A binder for this AcrR-family transcriptional regulator from Lachnospiraceae has to cover a largely helical surface rich in leucine, isoleucine and phenylalanine, with serines and acidic residues scattered among them. The chemical problem is to bury that greasy surface without leaving polar groups stranded.

Target sequence: MTASGETKILHTKERIRNSLIQMLGNITIEKITIKELCMTAGINRTTFYKYYGSQYDVLNEIASIYISKTTALLMENLAEDRKIADDLVNALQFIKDNADFFILFLGKDNLNPISDISSLLPDFNKFVLASMRNSSITEYEKKYLSSYVLHGSVKMISDWISDGCSLSCQKMCSLILNASGRVIGI

Starting minibinder, 91 residues: SKKELKKRIKEAGKKVTKSPKSFRKFLRLVAKNFDADFLEEVAKETTNKFAKKILEKIVKALKKSKAKEKPNLFELILELQLASAFWSQAQ

Modelled complex:
């Protein structure tokens, strides 16, 4: 594939994605036909089928690109010199500013994380939660408490998104950190 | 450049468990090129086991670009941010 060919493919895919976004402003994905999408994008069906099987594949690609960009930006807000509460508030504000998009993923039973990070929790406890103030708990028990705090915090954020971000980002952050602090002893 | 960024991520990875600041610096550097192929290459060259596990989980989530799997990438990043926040609170 030449560089010119790759650029043409990117422009064609971008036109298809932008056309779908435009159409979704007025009608639901179920009512969008591939014929209509191609007409809006200025391409023929043969060109569409080179890249996608349906309008749902286009939507999935849009969501993937958006989530990758937004999670990268969210991670970049982690600054060495800022207070940690400011980082969490900024993350919540970013979610609130994009809540309509994040709700699409909550329609699949919320952010109930069957989290791969749980396999990291024992190592994380050694270095991240080593100063838990309840000195009577074992490293094995810290695993359960860390899981409780992490999953509970994610659930609080999920519920907040689902209710339209009714509490301010500052209040949500305070609730998360205070509830978690009582469990961890911080 | 990508070559210089890879070197910085690998060096930050050696210090990832030393402090919340070191952990956040590692994540910030990873975010500068949030590409599955690039981060997979970095992961193969990363020796710190914790940093390697984080990179591999991000790479796996990035390669699973289907809508059903997208919540896992967002959830992973959010969980990393929460873990960093709790670690800082415990200091």

All structures were modelled, and every gain, loss or tie in binding was a computed prediction rather than a measurement. The binder lay against the target mainly through helix 5, supported by helices 2 and 4. Each mutant was compared with the parent sequence, meaning the best design up to that point. Below, residues belong to the binder unless marked as the target's.

## Mutant 1: Glu75Trp

Glu75Trp ranked far better than the starting design. In helix 5, the glutamate had only grazed target residues Leu111, Asn112 and Pro113, whereas the tryptophan settled against the target's Val154 and Ser158. The large ring probably filled space that a carboxylate used poorly. Further along the helix, Gln89 gained hydrogen bonds to target Ser180 and the backbone of target Leu177. This mutant became the parent sequence.

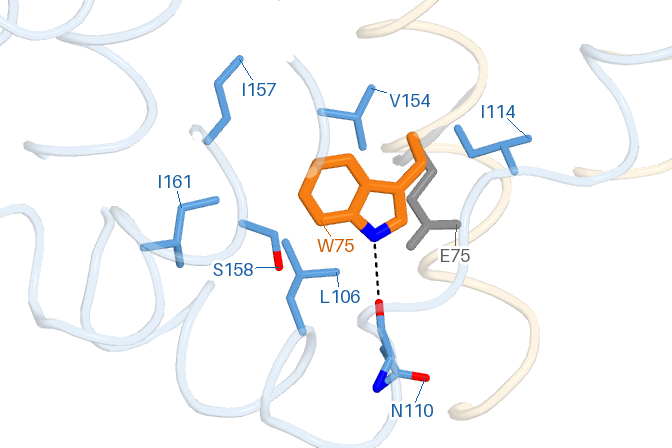
Glu75Trp near target Val154, Ile157 and Ser158, with the old side chain gray, the new one orange and target residues blue. Throughout, dashed lines are the polar contacts of just the one model drawn; the text goes by what most predictions agree on, which may be fewer bonds.

## Mutant 2: Lys21Gly and Arg24Leu

Lys21Gly with Arg24Leu ranked far worse, and no reliable pose emerged. Both lay in helix 2, where Lys21 had no consistent partner but Arg24 touched target Ile84 and formed a salt bridge with target Asp87. Leucine cannot make that bridge, and glycine tends to loosen a helix, so either could have been responsible.

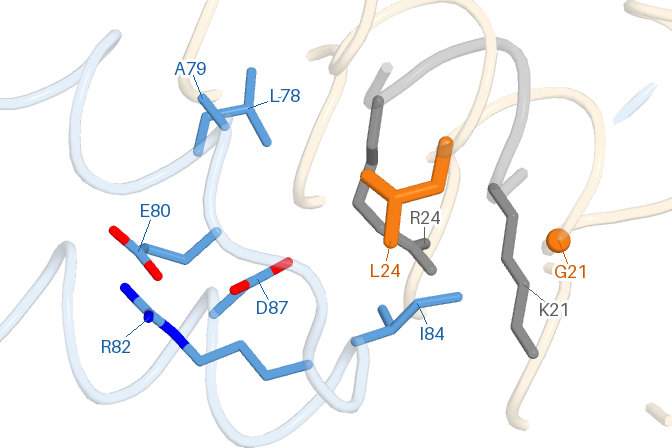
Arg24Leu and Lys21Gly near target Glu80, Ile84 and Asp87.

## Mutant 3: Phe86Gly

Phe86Gly also ranked far worse, leaving the model unsure where the binder sat. The helix 5 phenylalanine had nestled among target Val149, Leu150, Ser153, Ile176, Ser180 and Ile184. Glycine presumably emptied this mostly nonpolar pocket and made the helix more flexible too.

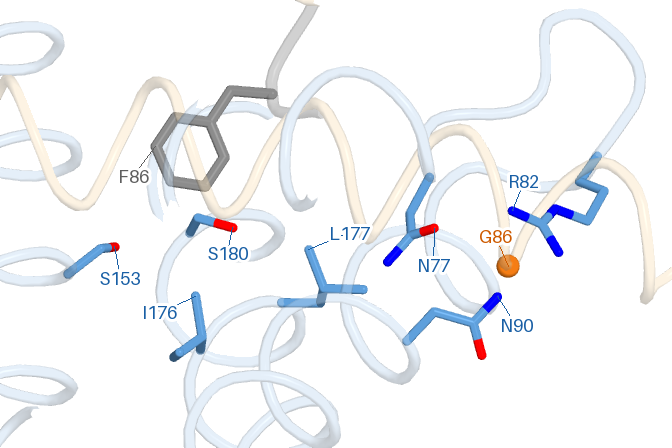
Phe86Gly laid onto the parent's pose, near target Ser153, Ile176 and Ser180.

## Mutant 4: Phe23Met

With Phe23Met, the design ranked far worse and lacked a dependable pose. Phe23 in helix 2 had rested against target Phe124. Methionine is also hydrophobic, which suggests that the ring's shape and rigidity mattered, either for meeting the target's ring or for supporting the binder's own fold.

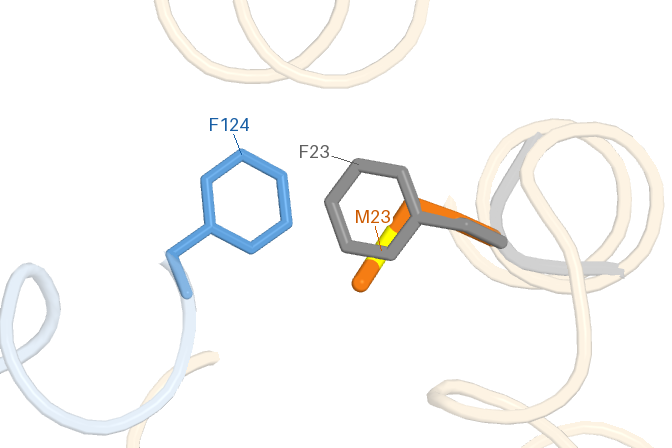
Phe23Met laid onto the parent's pose, beside target Phe124.

## Mutant 5: Ala67Ser and Leu82Ile

The pair Ala67Ser and Leu82Ile, both in helix 5, ranked worse. Serine hydrogen-bonded to target Asn60, as the alanine's backbone had, but lost contact with target Leu59. Isoleucine kept the target's Leu150 and Ser153 while giving up its Leu88 and Ile157. Branching close to the backbone may have shortened the side chain's reach, though neither substitution was tested alone.

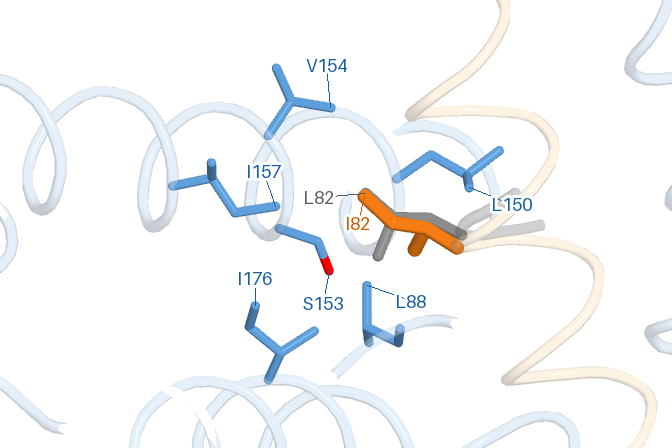
Leu82Ile among target Leu88, Leu150, Ser153 and Ile157.

## Mutant 6: Glu79Leu

Glu79Leu ranked far worse. At this helix 5 position, leucine touched the same target residues as glutamate: Ile117, Leu150 and Val154. Elsewhere, Phe50 lost target Leu120 and Trp87 lost target Phe124. The local contacts did not explain so large a drop, but nonpolar neighbours were evidently no guarantee that a nonpolar side chain would help.

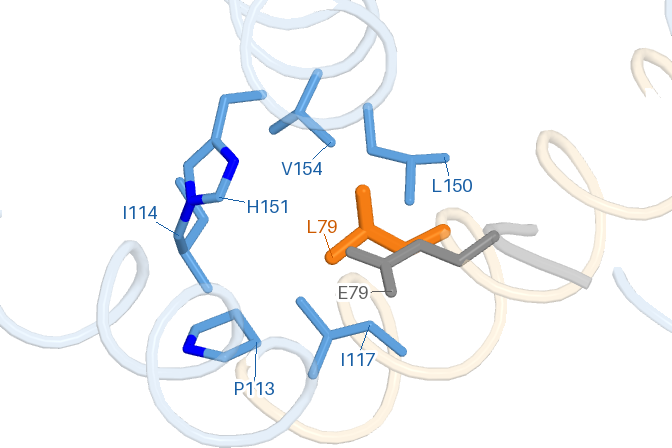
Glu79Leu beside target Ile117, Leu150 and Val154.

## Mutant 7: Phe34Leu and Gln81Pro

Combining Phe34Leu and Gln81Pro gave a mutant that ranked far worse. The pose shifted, taking loop residue 34 from target Thr71, Ala72 and Met75 to target Ser64 and Ile67. Residue 81 kept target Leu74 but traded target Leu78 for Met75, and the salt bridge from Arg24 to target Asp87 broke. Proline lacks a backbone NH and could have distorted helix 5, although the lost aromatic ring may also have contributed.

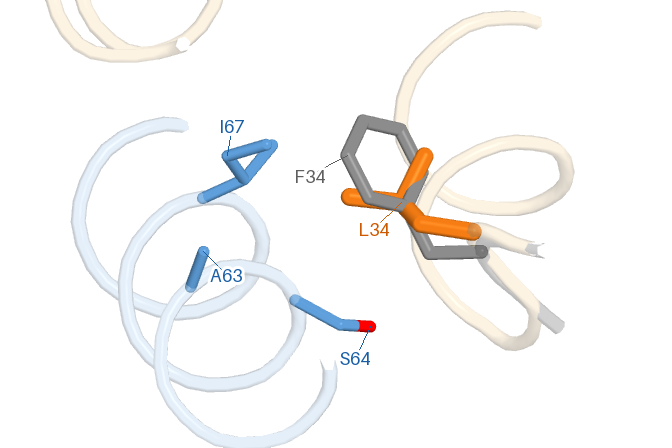
Phe34Leu near target Ala63, Ser64 and Ile67, with the old binder laid onto the new pose.

## Mutant 8: Pro71Ala and Ala85Ile

Pro71Ala together with Ala85Ile ranked better. Ala85 had hardly reached target Ile84, but isoleucine lay against both that residue and target Leu88. Ala71 retained only target Leu106, where proline had also touched target Ile67 and Asn110. Lys21 gained a salt bridge to target Asp81. Fuller hydrophobic packing at 85 and a more regular helix 5 at 71 were both plausible causes, and could not be separated. Both substitutions joined Trp75 in the new parent sequence.

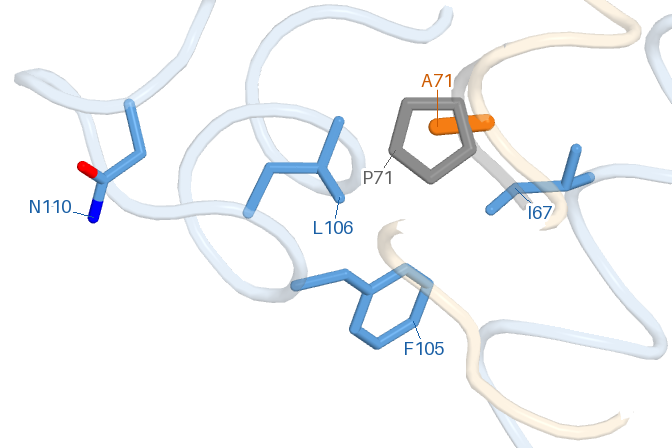
Pro71Ala near target Ile67, Leu106 and Asn110.

## Mutant 9: Glu79Tyr

Glu79Tyr ranked worse than this new parent. Here Glu79 hydrogen-bonded to target Ser115 while lying against target Ile117 and Val154. Tyrosine added contacts with target Leu121 and Leu150 but gave up the hydrogen bond. As with leucine, a more hydrophobic side chain seemed a poor substitute for the carboxylate.

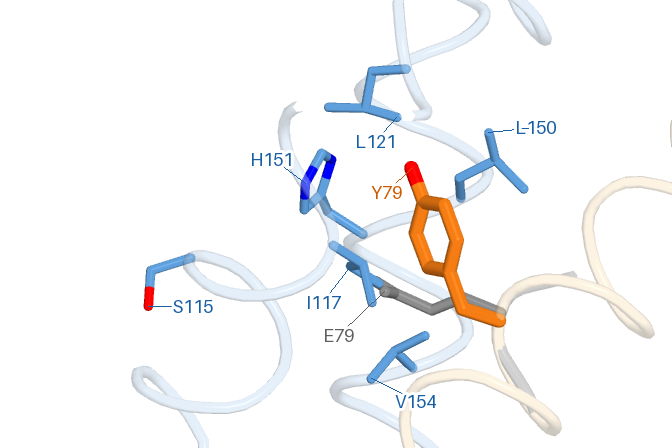
Glu79Tyr near target Ser115, Ile117, Leu121 and Leu150.

## Mutant 10: Arg28Met

Arg28Met ranked about the same, so the parent sequence stayed. The helix 2 arginine had touched target Glu76 and Ala79, and methionine kept only the alanine. Arg28 had made no salt bridge, which may explain why its charge was dispensable.

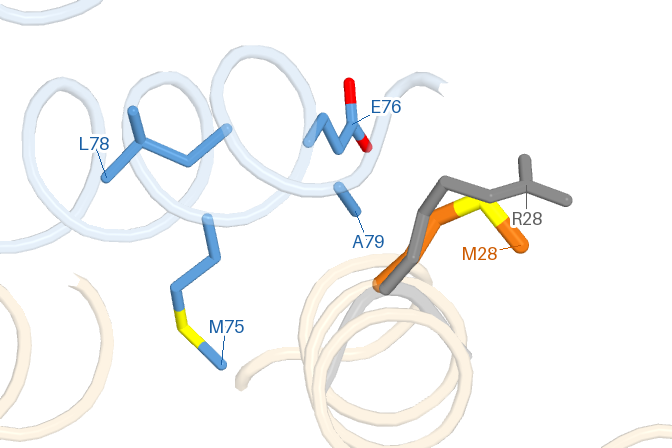
Arg28Met beside target Glu76 and Ala79.

## Mutant 11: Lys25Glu and Leu62Lys

The mutant carrying Lys25Glu and Leu62Lys ranked far worse. Residue 25 in helix 2 had no lasting target contact in either form, and residue 62 in helix 4 lost only a faint touch on target Ser68. Trp87 also lost its hydrogen bond to the backbone of target Phe127. Direct contacts explained little. The new charges might have disturbed the binder's fold, or Glu25 might have been repelled by the acidic target surface facing helix 2.

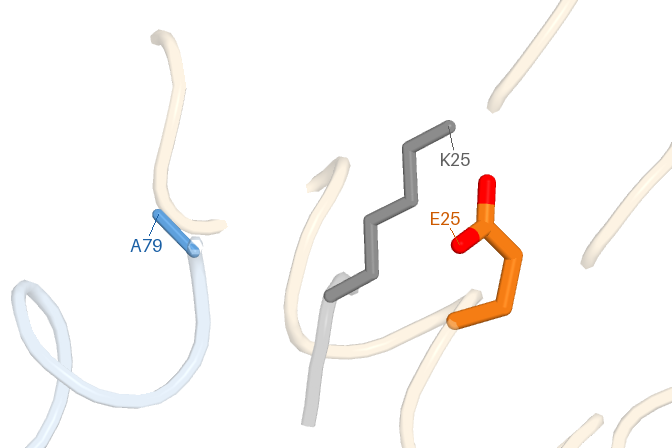
Lys25Glu near target Ala79.

## Mutant 12: Glu79Lys

Reversing the charge with Glu79Lys ranked worse. Lysine kept target Ile117 and Val154, and exchanged the hydrogen bond to target Ser115 for one to the backbone of target Pro113. Trp87 again lost its backbone partner. Since leucine, tyrosine and lysine all fell short, the position appeared to prefer glutamate's particular size and charge over either greasiness or polarity in general.

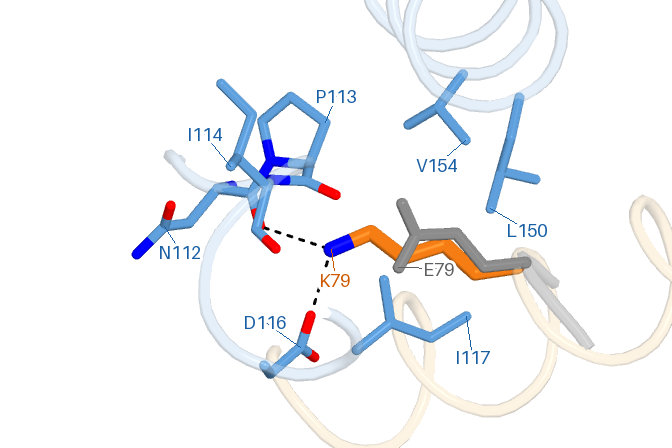
Glu79Lys near target Pro113, Ile117 and Val154.

## Mutant 13: Ile54Ser

Ile54Ser ranked worse as well. The helix 4 isoleucine had leaned on target Leu120, which serine scarcely reached, and Phe74 lost its contact with target Leu74. A small polar residue probably left the target's Leu120 less covered, and may have weakened the binder's own packing.

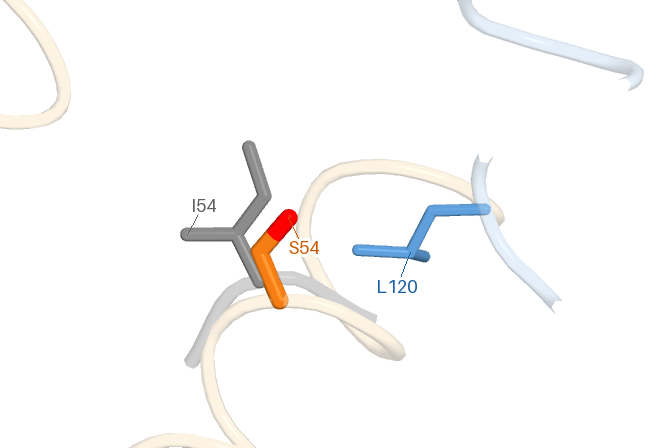
Ile54Ser beside target Leu120.

## Mutant 14: Ala83Leu

Ala83Leu left the ranking essentially unchanged and was not kept. In helix 5, alanine had touched only target Phe124, while leucine also reached target Ile117, Leu121 and Leu150. There was evidently room for it, but the lost hydrogen bond between Trp87 and target Phe127 may have offset the extra packing.

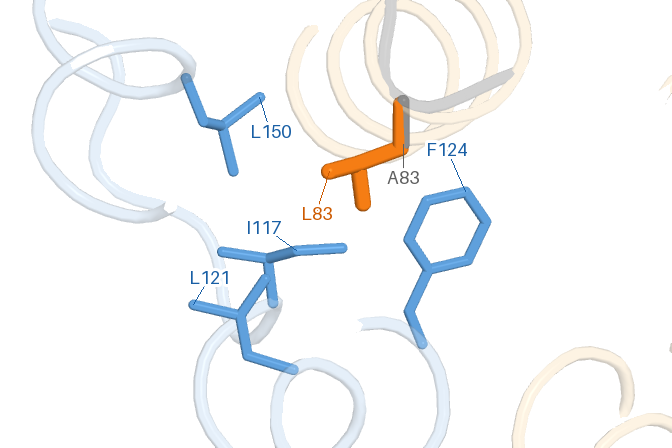
Ala83Leu among target Ile117, Leu121, Phe124 and Leu150.

## Mutant 15: Lys70Glu

Lys70Glu ranked far worse. Early in helix 5, the lysine had hydrogen-bonded to target Ser64. Glutamate lay against target Ala63, Ser64 and Ile67 without that bond. The salt bridges from Lys21 to target Asp81 and from Lys57 to target Asp116 also disappeared. A carboxylate without a partner on this partly nonpolar patch was probably costly and may have unsettled the wider interface.

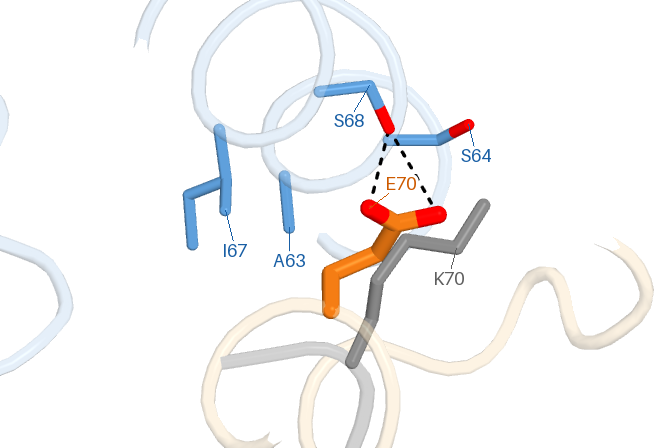
Lys70Glu near target Ala63, Ser64 and Ile67.

## Mutant 16: Arg28Lys

Arg28Lys ranked level with the parent sequence, which was retained. Lysine only brushed target Met75, Glu76 and Glu80, in place of arginine's firmer contact with target Glu76 and Ala79. Together with the methionine result, this suggested that position 28 contributed little to predicted binding.

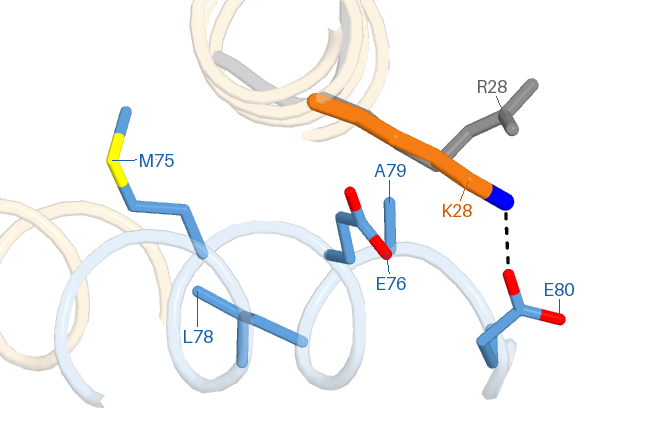
Arg28Lys near target Met75, Glu76 and Glu80.

## Mutant 17: Ala31Gly and Gln81Val

Ala31Gly plus Gln81Val ranked about the same, and neither was carried forward. Glycine in helix 2 loosened the contact with target Ala72 and Met75. Valine kept target Leu78 but lost target Leu74, including glutamine's hydrogen bond to its backbone. Both losses appeared tolerable, though opposing effects could have cancelled.

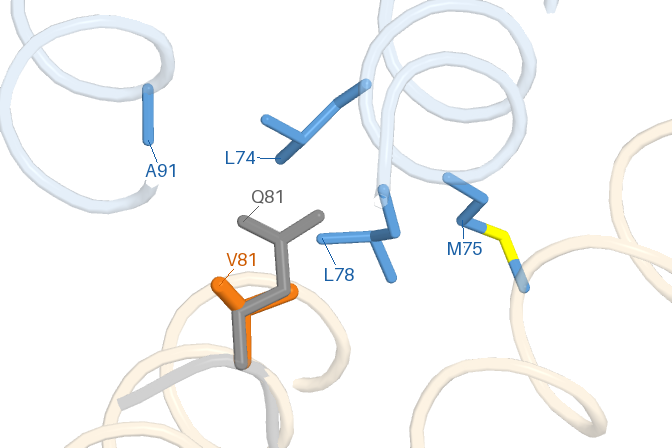
Gln81Val near target Leu74 and Leu78.

## Mutant 18: Gln81Leu

On its own, Gln81Leu ranked no better or worse. Leucine preserved the packing against target Leu74 and Leu78 without the hydrogen bond, so that bond seemed replaceable by nonpolar contact. This also hinted that any harm from the earlier proline came through the binder's backbone. The parent sequence was unchanged.

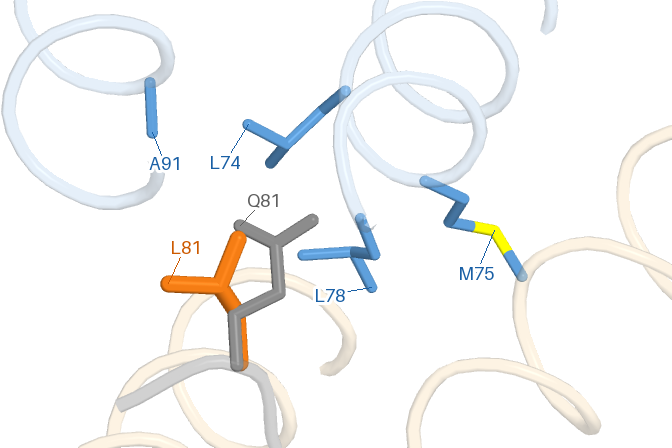
Gln81Leu beside target Leu74 and Leu78.

## What the target wants

The best design was mutant 8, carrying Pro71Ala, Glu75Trp and Ala85Ile. It ranked far better than the start, with a confidently predicted interface.

Final sequence: SKKELKKRIKEAGKKVTKSPKSFRKFLRLVAKNFDADFLEEVAKETTNKFAKKILEKIVKALKKSKAKEKANLFWLILELQLASIFWSQAQ

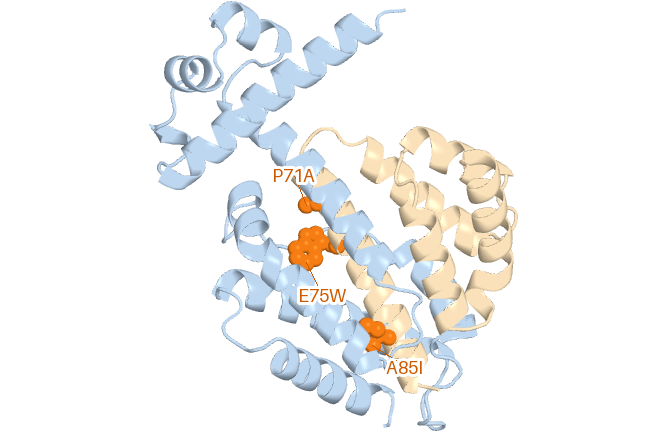
The final complex, with the target pale blue, the binder pale orange and the side chains that differ from the start as orange spheres.

The predictions favored a hydrophobic helix 5 with large aromatic anchors: Trp75 against target Val154 and Ser158, and Phe86 in the pocket around target Leu150 and Ile176. They also favored Phe23 against target Phe124 and Ile54 against target Leu120. Ala71 and Ile85 were supported only as a pair.

Among polar residues, the models preferred Glu79 near target Ser115 and Lys70 near target Ser64. The salt bridge from Arg24 to target Asp87 looked worth keeping, though it was never tested alone. Position 28 accepted methionine or lysine, and positions 81 and 83 accepted leucine, all without gain.

The predictions argued against shrinking the hydrophobic anchors, reversing the charge at 70 or 79, and probably placing proline in the middle of helix 5. Extra contacts alone did not reliably improve predicted binding, and substitutions with little direct target contact were not automatically safe.